# Mutating a nanobody against a Clostridium swellfunianum Hsp90 activator homologue

The target was the Activator of Hsp90 ATPase homologue 1/2-like C-terminal domain-containing protein, possibly just one domain of it: MKTLTFETTILTTLEKLWSAWTCPELITKWFAPEANISPVVGGAFELFFDPSNKEHMTTKGCKIIEFNPYKTLSVTWKGPDDFENIMNKTPLTVVNVTFLEEGKLLKVKVAHCGFGDDKQWNDAINWHEIAWNGVLISLKDYLENNEGVCCCCS

Starting nanobody: QVQLVESGGGLVQAGDSLRLSCAASGLTLSDYIMGWFRQAPGREREFVASIPSGSPYTYGTDSVKGRFAISRDNAKNTMYLQMNSLKPEDTAVYYCAALDPGRPPFFKLYWGQGTQVTVSS

Folding the sequences together gives this model.
């Protein structure tokens, strides 16, 4: 079993960073076009990457499994359609997001756990390496430019 | 039909520099998350660096940070990997990759054929 780890540092506030992950109106500015998030343990954490067909490219059915405000967010996860046969079956992979203050910067760390070891899983690993790096850079760009940021989910 | 063609590989000495190119056709490179991967003999393919669509930011794995720089030229529809201070452990086949972040088929990852980089001590 393999864990993928990613991190970036962002010039932002902890409140803005936390809200970007937990508020559906904000997460849709940088991560996915549509989202359904109920910010409690056991609540939904569902992203929809294809609004025209919500049965595909989605984390529908995924849940928050750890919710420690401003510190940690852990969710179950599903993969893209190409990997549904390994990633969208129980046990699901888990995404752990942690937030750390480092001087005037915030560090966000993503640990994506539960990847298997065979060829099919290695293809999924390679896919997620490029996807998560793109996602974290999108987050950094969104928060540091502060364009159109809504604070209404605090 | 999406095609990615790498070039610029070769045999170099430790400490040398090399620039890889990835020419894309069948896609507009600026609309994709672009990346470089590498595969050393007997190892799994591993991530090297990426550049998302529309952003000036880039990301590179720790082992190449400060030595490798990813860039793109949207007018030529070409991505580059500038590799400086090469080490023998950088020896691998280098693959360019493109990920479609938001159009059907969503999140399909396209691969080039690879280019060999060999760094001798």

In the starting model, the nanobody covered a largely helical site. Its CDR1 lay against target I130 and G134, CDR2 against N133, I137, K140, D141 and E144, and CDR3 against W127, I130, A131, F49, D50 and M57. Framework residues met target N122, N126, E129 and I130.

All structures and binding outcomes here were predictions, with no experiment behind them. Numbering runs sequentially along each chain rather than by an antibody scheme. Mutations were always in the nanobody, and each step started from the best design so far, the parent.

## Step 1: I33W/P101L/G102R

I33, in CDR1, touched target I130 and G134, while P101 and G102 in CDR3 had no lasting contacts. Grafting on the three mutations improved the predicted grip, making this the parent.

W33 additionally reached target A131, V135 and C151, and L101 formed a backbone-to-backbone hydrogen bond with C152. R102 found no steady partner. Nanobody P52 picked up target G134, and F107 picked up C152. The broad indole may have filled space beside the tiny glycine, while replacing proline supplied a backbone NH.

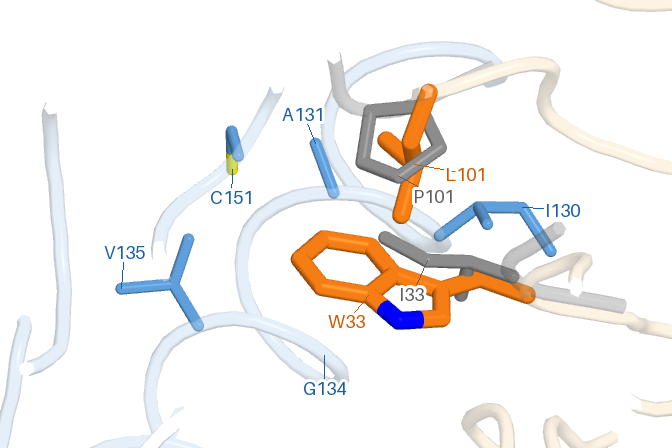
I33W/P101L beside target I130, A131, G134, V135 and C151, with old side chains gray, new ones orange and target residues blue. Only one of the repeated predictions is pictured each time, with dashes for its possible hydrogen bonds; the discussion ignores those that don't recur across predictions.

## Step 2: F106Y/L109K

In CDR3, F106 rested on target D50 and L109 on W127. Carrying F106Y/L109K, the modelled complex appeared far less stable than the parent's. It could not be placed reliably, so its contacts were unknown. A charge where leucine had covered an aromatic ring may have been costly, though the tyrosine could have contributed.

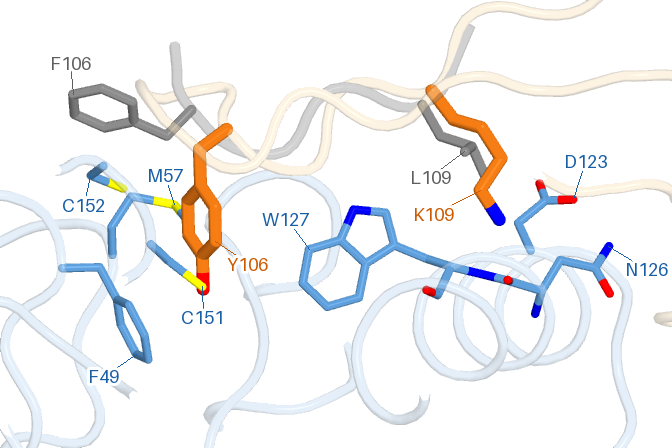
F106Y/L109K laid onto the parent's pose, near target F49, M57 and W127.

## Step 3: Y59L/L109D

Y59, in CDR2, lay against target N133, and L109 against W127. The predicted interaction suffered badly with Y59L/L109D, and no dependable pose emerged. Aspartate is short and expensive to shield from water, plausibly a poor cover for W127, but the ring at 59 had gone too.

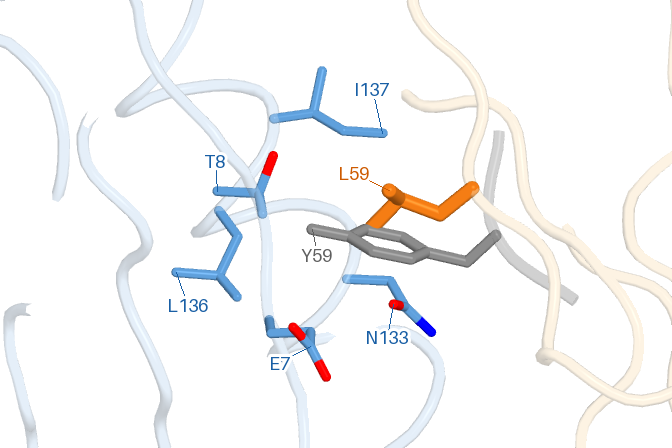
Y59L near target E7, N133, L136 and I137.

## Step 4: S50K/L101G

S50, in CDR2, hydrogen-bonded to target N133, and the L101 backbone to C152. The S50K/L101G variant was predicted to bind far less avidly than the parent. Its placement was uncertain. Lysine may have been too long for the serine's niche, or glycine may have made CDR3 too flexible.

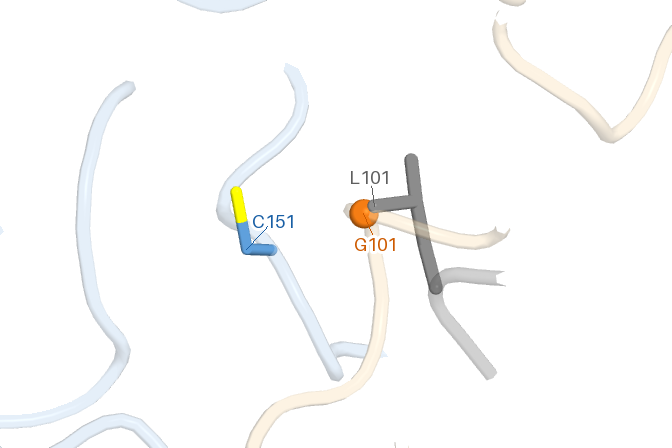
L101G laid onto the parent's pose, beside target C151.

## Step 5: W33I/L101P

W33 spanned target I130, A131, G134, V135 and C151, and L101 bonded to C152. Restoring the starting residues loosened the predicted grip. I33 reached only I130 and G134, P101 lost the hydrogen bond, and nanobody F107 left C152. Because R102 remained, this supported a contribution from W33 and L101 as a pair, without separating them.

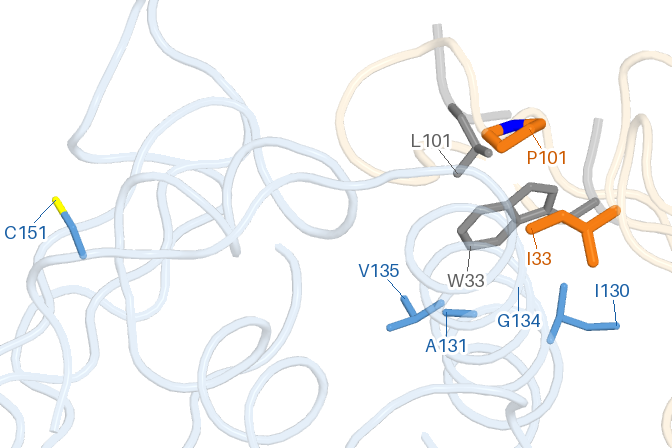
W33I/L101P beside target I130, A131, G134, V135 and C151.

## Step 6: Y57Q/F106W/L109M

Y57, in CDR2, touched target I137 and K140, while F106 touched D50 and L109 touched W127. With all three replaced, the modelled complex appeared less stable than the parent's. Q57 kept only I137, but W106 added C152 and M109 added I130. The contacts did not explain the decline.

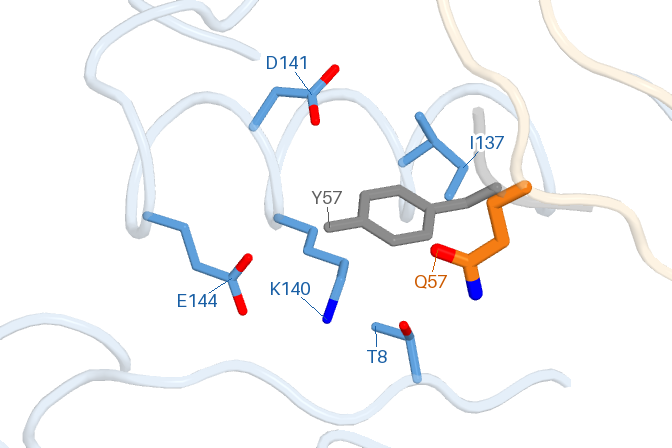
Y57Q near target I137, K140, D141 and E144.

## Step 7: W33V/P52S/F107G

W33 covered the patch around target G134, and P52 in CDR2 touched G134 and I137. F107, in CDR3, nestled among target F49, M57, W127, C151 and C152, with a backbone hydrogen bond to W127. The predicted interaction was essentially unaffected by W33V/P52S/F107G, and the parent was kept.

V33 retained I130 and G134, S52 retained I137, and G107 kept only the backbone bond. Nanobody F106 gained target F49, perhaps compensating in part, but tolerance of so much lost packing remained unexplained.

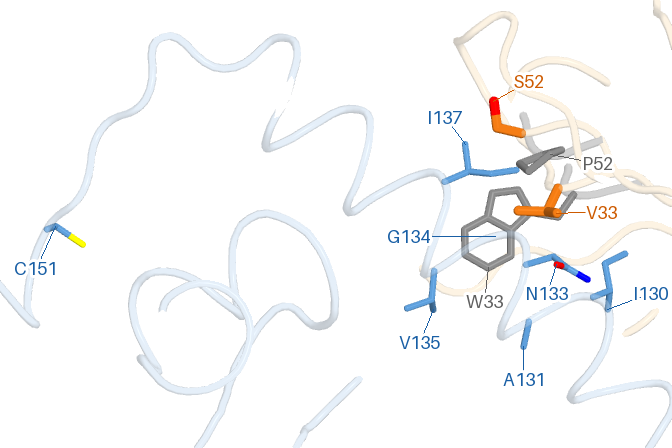
W33V/P52S near target I130, G134, V135, I137 and C151.

## Step 8: Y59F/L99F

Y59 touched target N133, and L99 in CDR3 sat against W127, I130 and A131. The Y59F/L99F variant was expected to bind much less avidly than the parent. Yet F99 kept the same partners, and F59 added I137 to N133. A rigid ring may have fitted poorly at 99, or the hydroxyl at 59 may have mattered; the contacts showed neither.

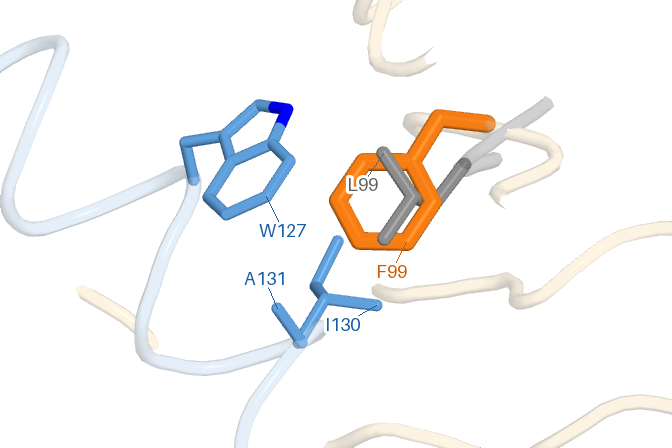
L99F against target W127, I130 and A131.

## Step 9: S55H/Y57D/F107M

S55, in CDR2, grazed target I137 and D141, Y57 lay on I137 and K140, and F107 occupied its pocket by W127. Grafting on S55H/Y57D/F107M weakened the predicted grip. H55 met target E7, D57 had no lasting contact, and M107 kept only M57 and W127, including the backbone bond. Besides the lost packing, an aspartate near target D141 and E144 may have been repelled.

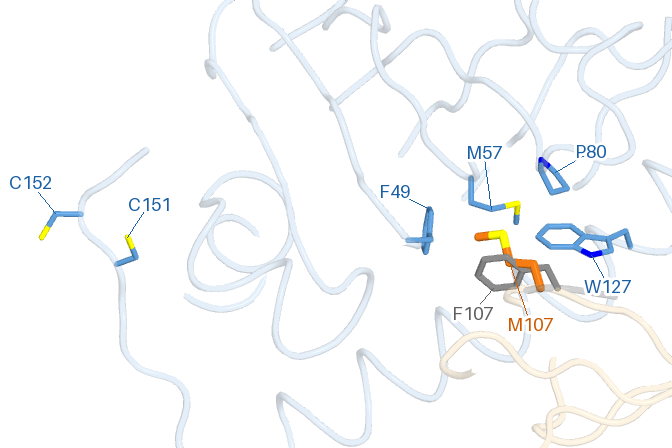
F107M among target F49, M57, W127, C151 and C152.

## Step 10: W33I/L101P/F107G

W33, L101 and F107 all engaged target C151 or C152, and W33 and F107 also lay on the helical face. Carrying W33I/L101P/F107G, the modelled complex appeared far less stable than the parent's.

I33 touched only I130, P101 had no steady partner, and G107 kept just its backbone bond to W127. The drop exceeded that of step 5, suggesting that the F107 ring mattered in this background, although step 7 had tolerated its loss.

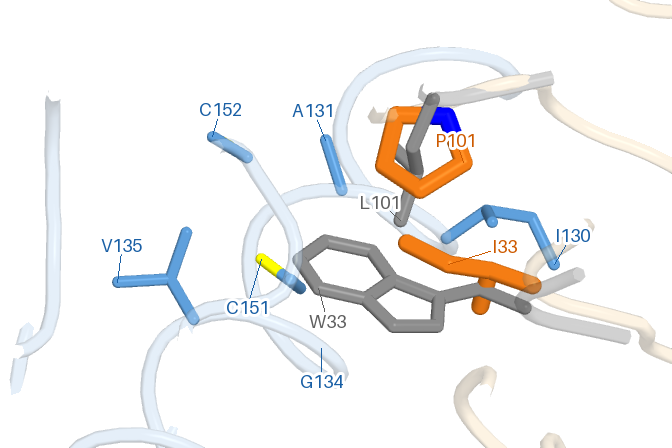
W33I/L101P near target I130, G134, V135, C151 and C152.

## Step 11: Y59R/F107W/L109V

Y59 touched target N133, while F107 and L109 both leaned on W127. The predicted interaction suffered severely with Y59R/F107W/L109V, leaving no trustworthy pose. Tryptophan may have overfilled the pocket at 107, valine may have fallen short of W127, or arginine may have suited 59 poorly.

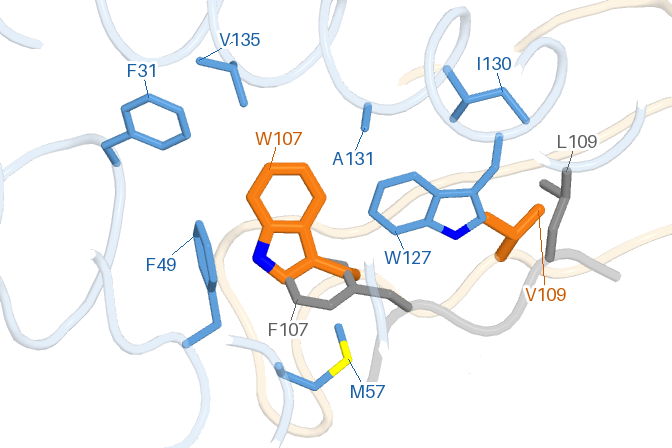
F107W/L109V near target F49, M57, W127 and I130.

## Step 12: G35V/L99W/F107I

G35, in CDR1, only brushed target I130, which L99 also touched along with W127 and A131. F107 filled its pocket. The G35V/L99W/F107I variant was predicted to bind far less avidly than the parent, and its docking was unresolved. Enlarging both 35 and 99 may have crowded I130.

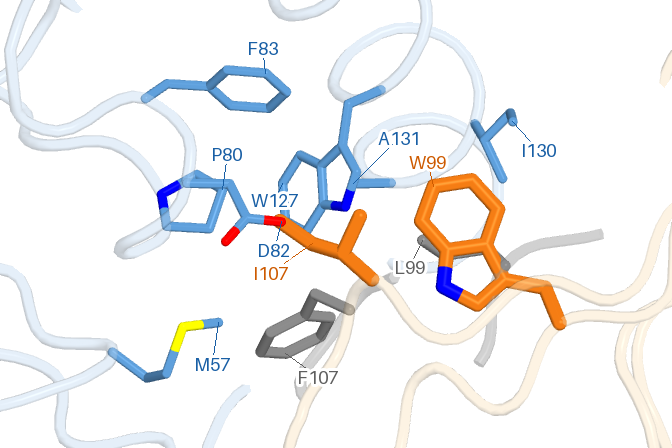
L99W/F107I near target M57, W127, I130 and A131.

## Step 13: M34Y/L109Y

M34, in CDR1, had marginal contact with target I130, and L109 rested on W127. Grafting on M34Y/L109Y greatly loosened the predicted grip, and no reliable pose was found. Position 34 usually points into a nanobody's core, so tyrosine could have disturbed the fold. The ring at 109 could also have been too bulky.

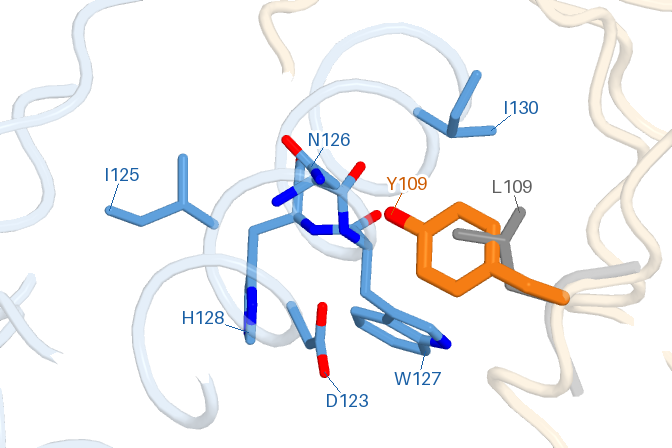
L109Y laid onto the parent's pose, near target D123, N126, W127 and I130.

## Step 14: Y57E/L99S

Y57 lay against target I137 and K140, and L99 against W127, I130 and A131. Carrying Y57E/L99S, the modelled complex appeared much less stable than the parent's, with no clear binding position. Serine probably left nonpolar surface uncovered, while glutamate, like aspartate in step 9, may have disfavored the nearby acidic residues.

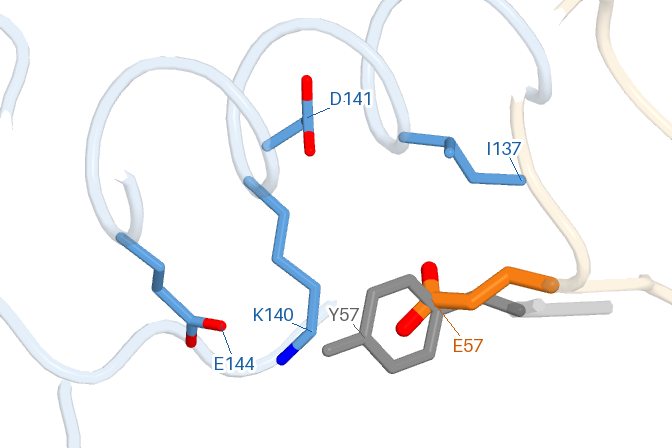
Y57E near target I137, K140, D141 and E144.

## Step 15: Y59K/L99S

Y59 touched target N133, and L99 the nonpolar patch around I130. The predicted interaction suffered heavily with Y59K/L99S, again without a credible pose. Sharing L99S with step 14 cast suspicion on the lost leucine, but every variant altered at 59 had also fared poorly.

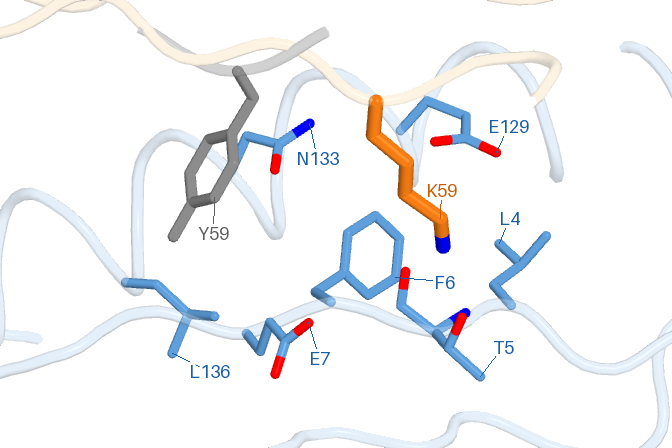
Y59K laid onto the parent's pose, near target E7, E129, N133 and L136.

## Step 16: S55R/Y57Q

S55 skimmed target I137 and D141, and Y57 touched I137 and K140. The S55R/Y57Q variant was predicted to bind more avidly than the parent, and replaced it.

R55 lay along I137 and formed a salt bridge with D141, while Q57 kept I137. Arginine suits this spot, offering a long aliphatic stem for the isoleucine and a positive tip for the aspartate. It was the likelier contributor, though never tested alone; Y57Q had also appeared in step 6, which declined.

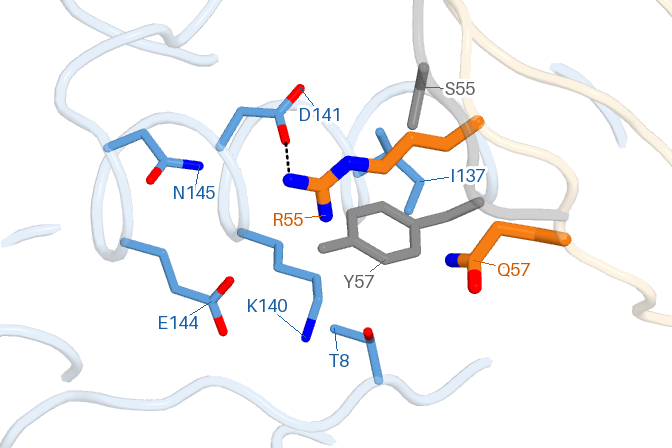
S55R/Y57Q near target I137, K140, D141 and E144, with the old binder laid onto the new pose.

## Step 17: P52A/D100G

P52 touched target G134 and I137, while D100 in CDR3 had no lasting contact. Grafting on P52A/D100G improved the predicted grip, and both mutations were carried forward.

A52 touched only I137, and G100 had no steady partner. The backbone bond from nanobody L101 to target C152, missing in the step 16 model, returned, while framework E44 lost a hydrogen bond to target N122. Glycine may have let CDR3 settle against C152, although alanine's share was unknown.

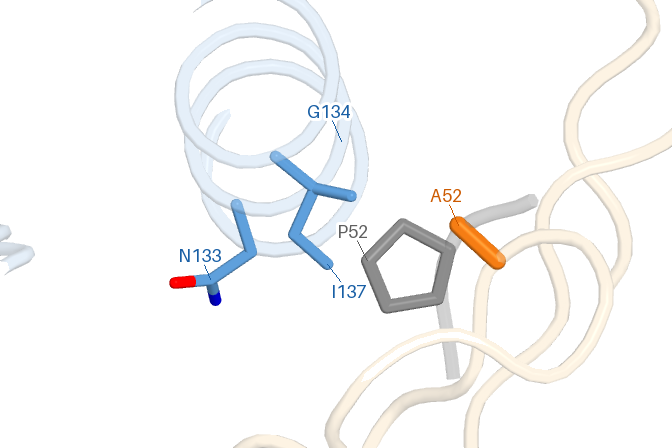
P52A beside target N133, G134 and I137.

## Step 18: A52L/R102S/K108N

A52 touched target I137. In CDR3, R102 grazed target V149 and C153, and K108 formed a salt bridge with D82. Carrying A52L/R102S/K108N, the modelled complex appeared far less stable than the parent's.

L52 touched G134 and I137, S102 only brushed C153, and N108 made slight contact with D82. Losing the salt bridge was a plausible cause, as was crowding by leucine against the helix.

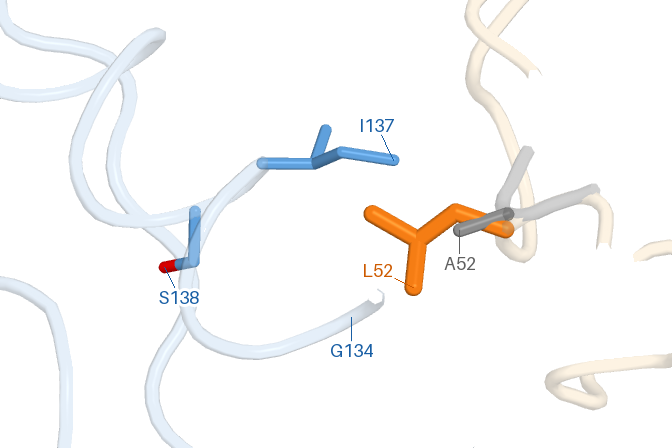
A52L beside target G134, I137 and S138.

## What the predictions favor for this target

The best design came from step 17 and carried I33W/P52A/S55R/Y57Q/D100G/P101L/G102R. Its modelled interface was confident, and its predicted binding far better than the start's.

Final sequence: QVQLVESGGGLVQAGDSLRLSCAASGLTLSDYWMGWFRQAPGREREFVASIASGRPQTYGTDSVKGRFAISRDNAKNTMYLQMNSLKPEDTAVYYCAALGLRRPPFFKLYWGQGTQVTVSS

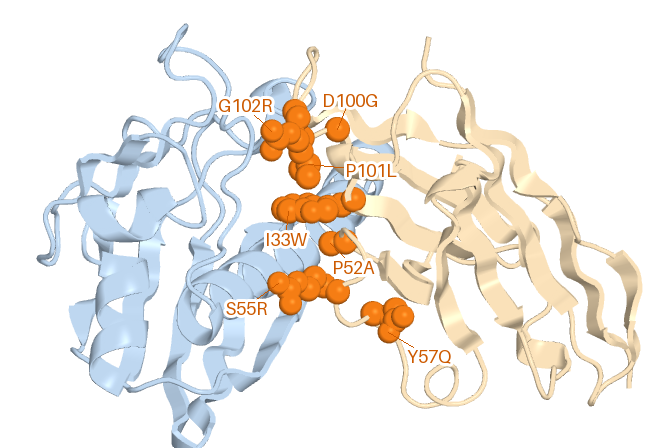
The whole final complex, with the target pale blue, the nanobody pale orange and side chains differing from the start as orange spheres.

The predictions favored nonpolar cover for the helical face: nanobody L99 on target W127, I130 and A131, L109 on W127, and W33 bridging A131, G134 and V135 to C151. F107 filled the pocket by target F49, M57 and W127, though step 7 showed that it and W33 were not indispensable. Framework F37, F47 and W111, never varied, covered target N126, E129 and I130.

Around that core, the models favored positive side chains at nanobody 55 and 108, facing target D141 and D82. They also favored a small residue at 52, and glycine at 100 beside a leucine at 101 whose backbone could pair with target C152.

The predictions argued against acidic residues at nanobody 57, charges at 109, larger or polar residues at 99, added bulk at 34, 35 or 50, and replacing Y59. Since mutations always came in combination, these cautions remained inferences.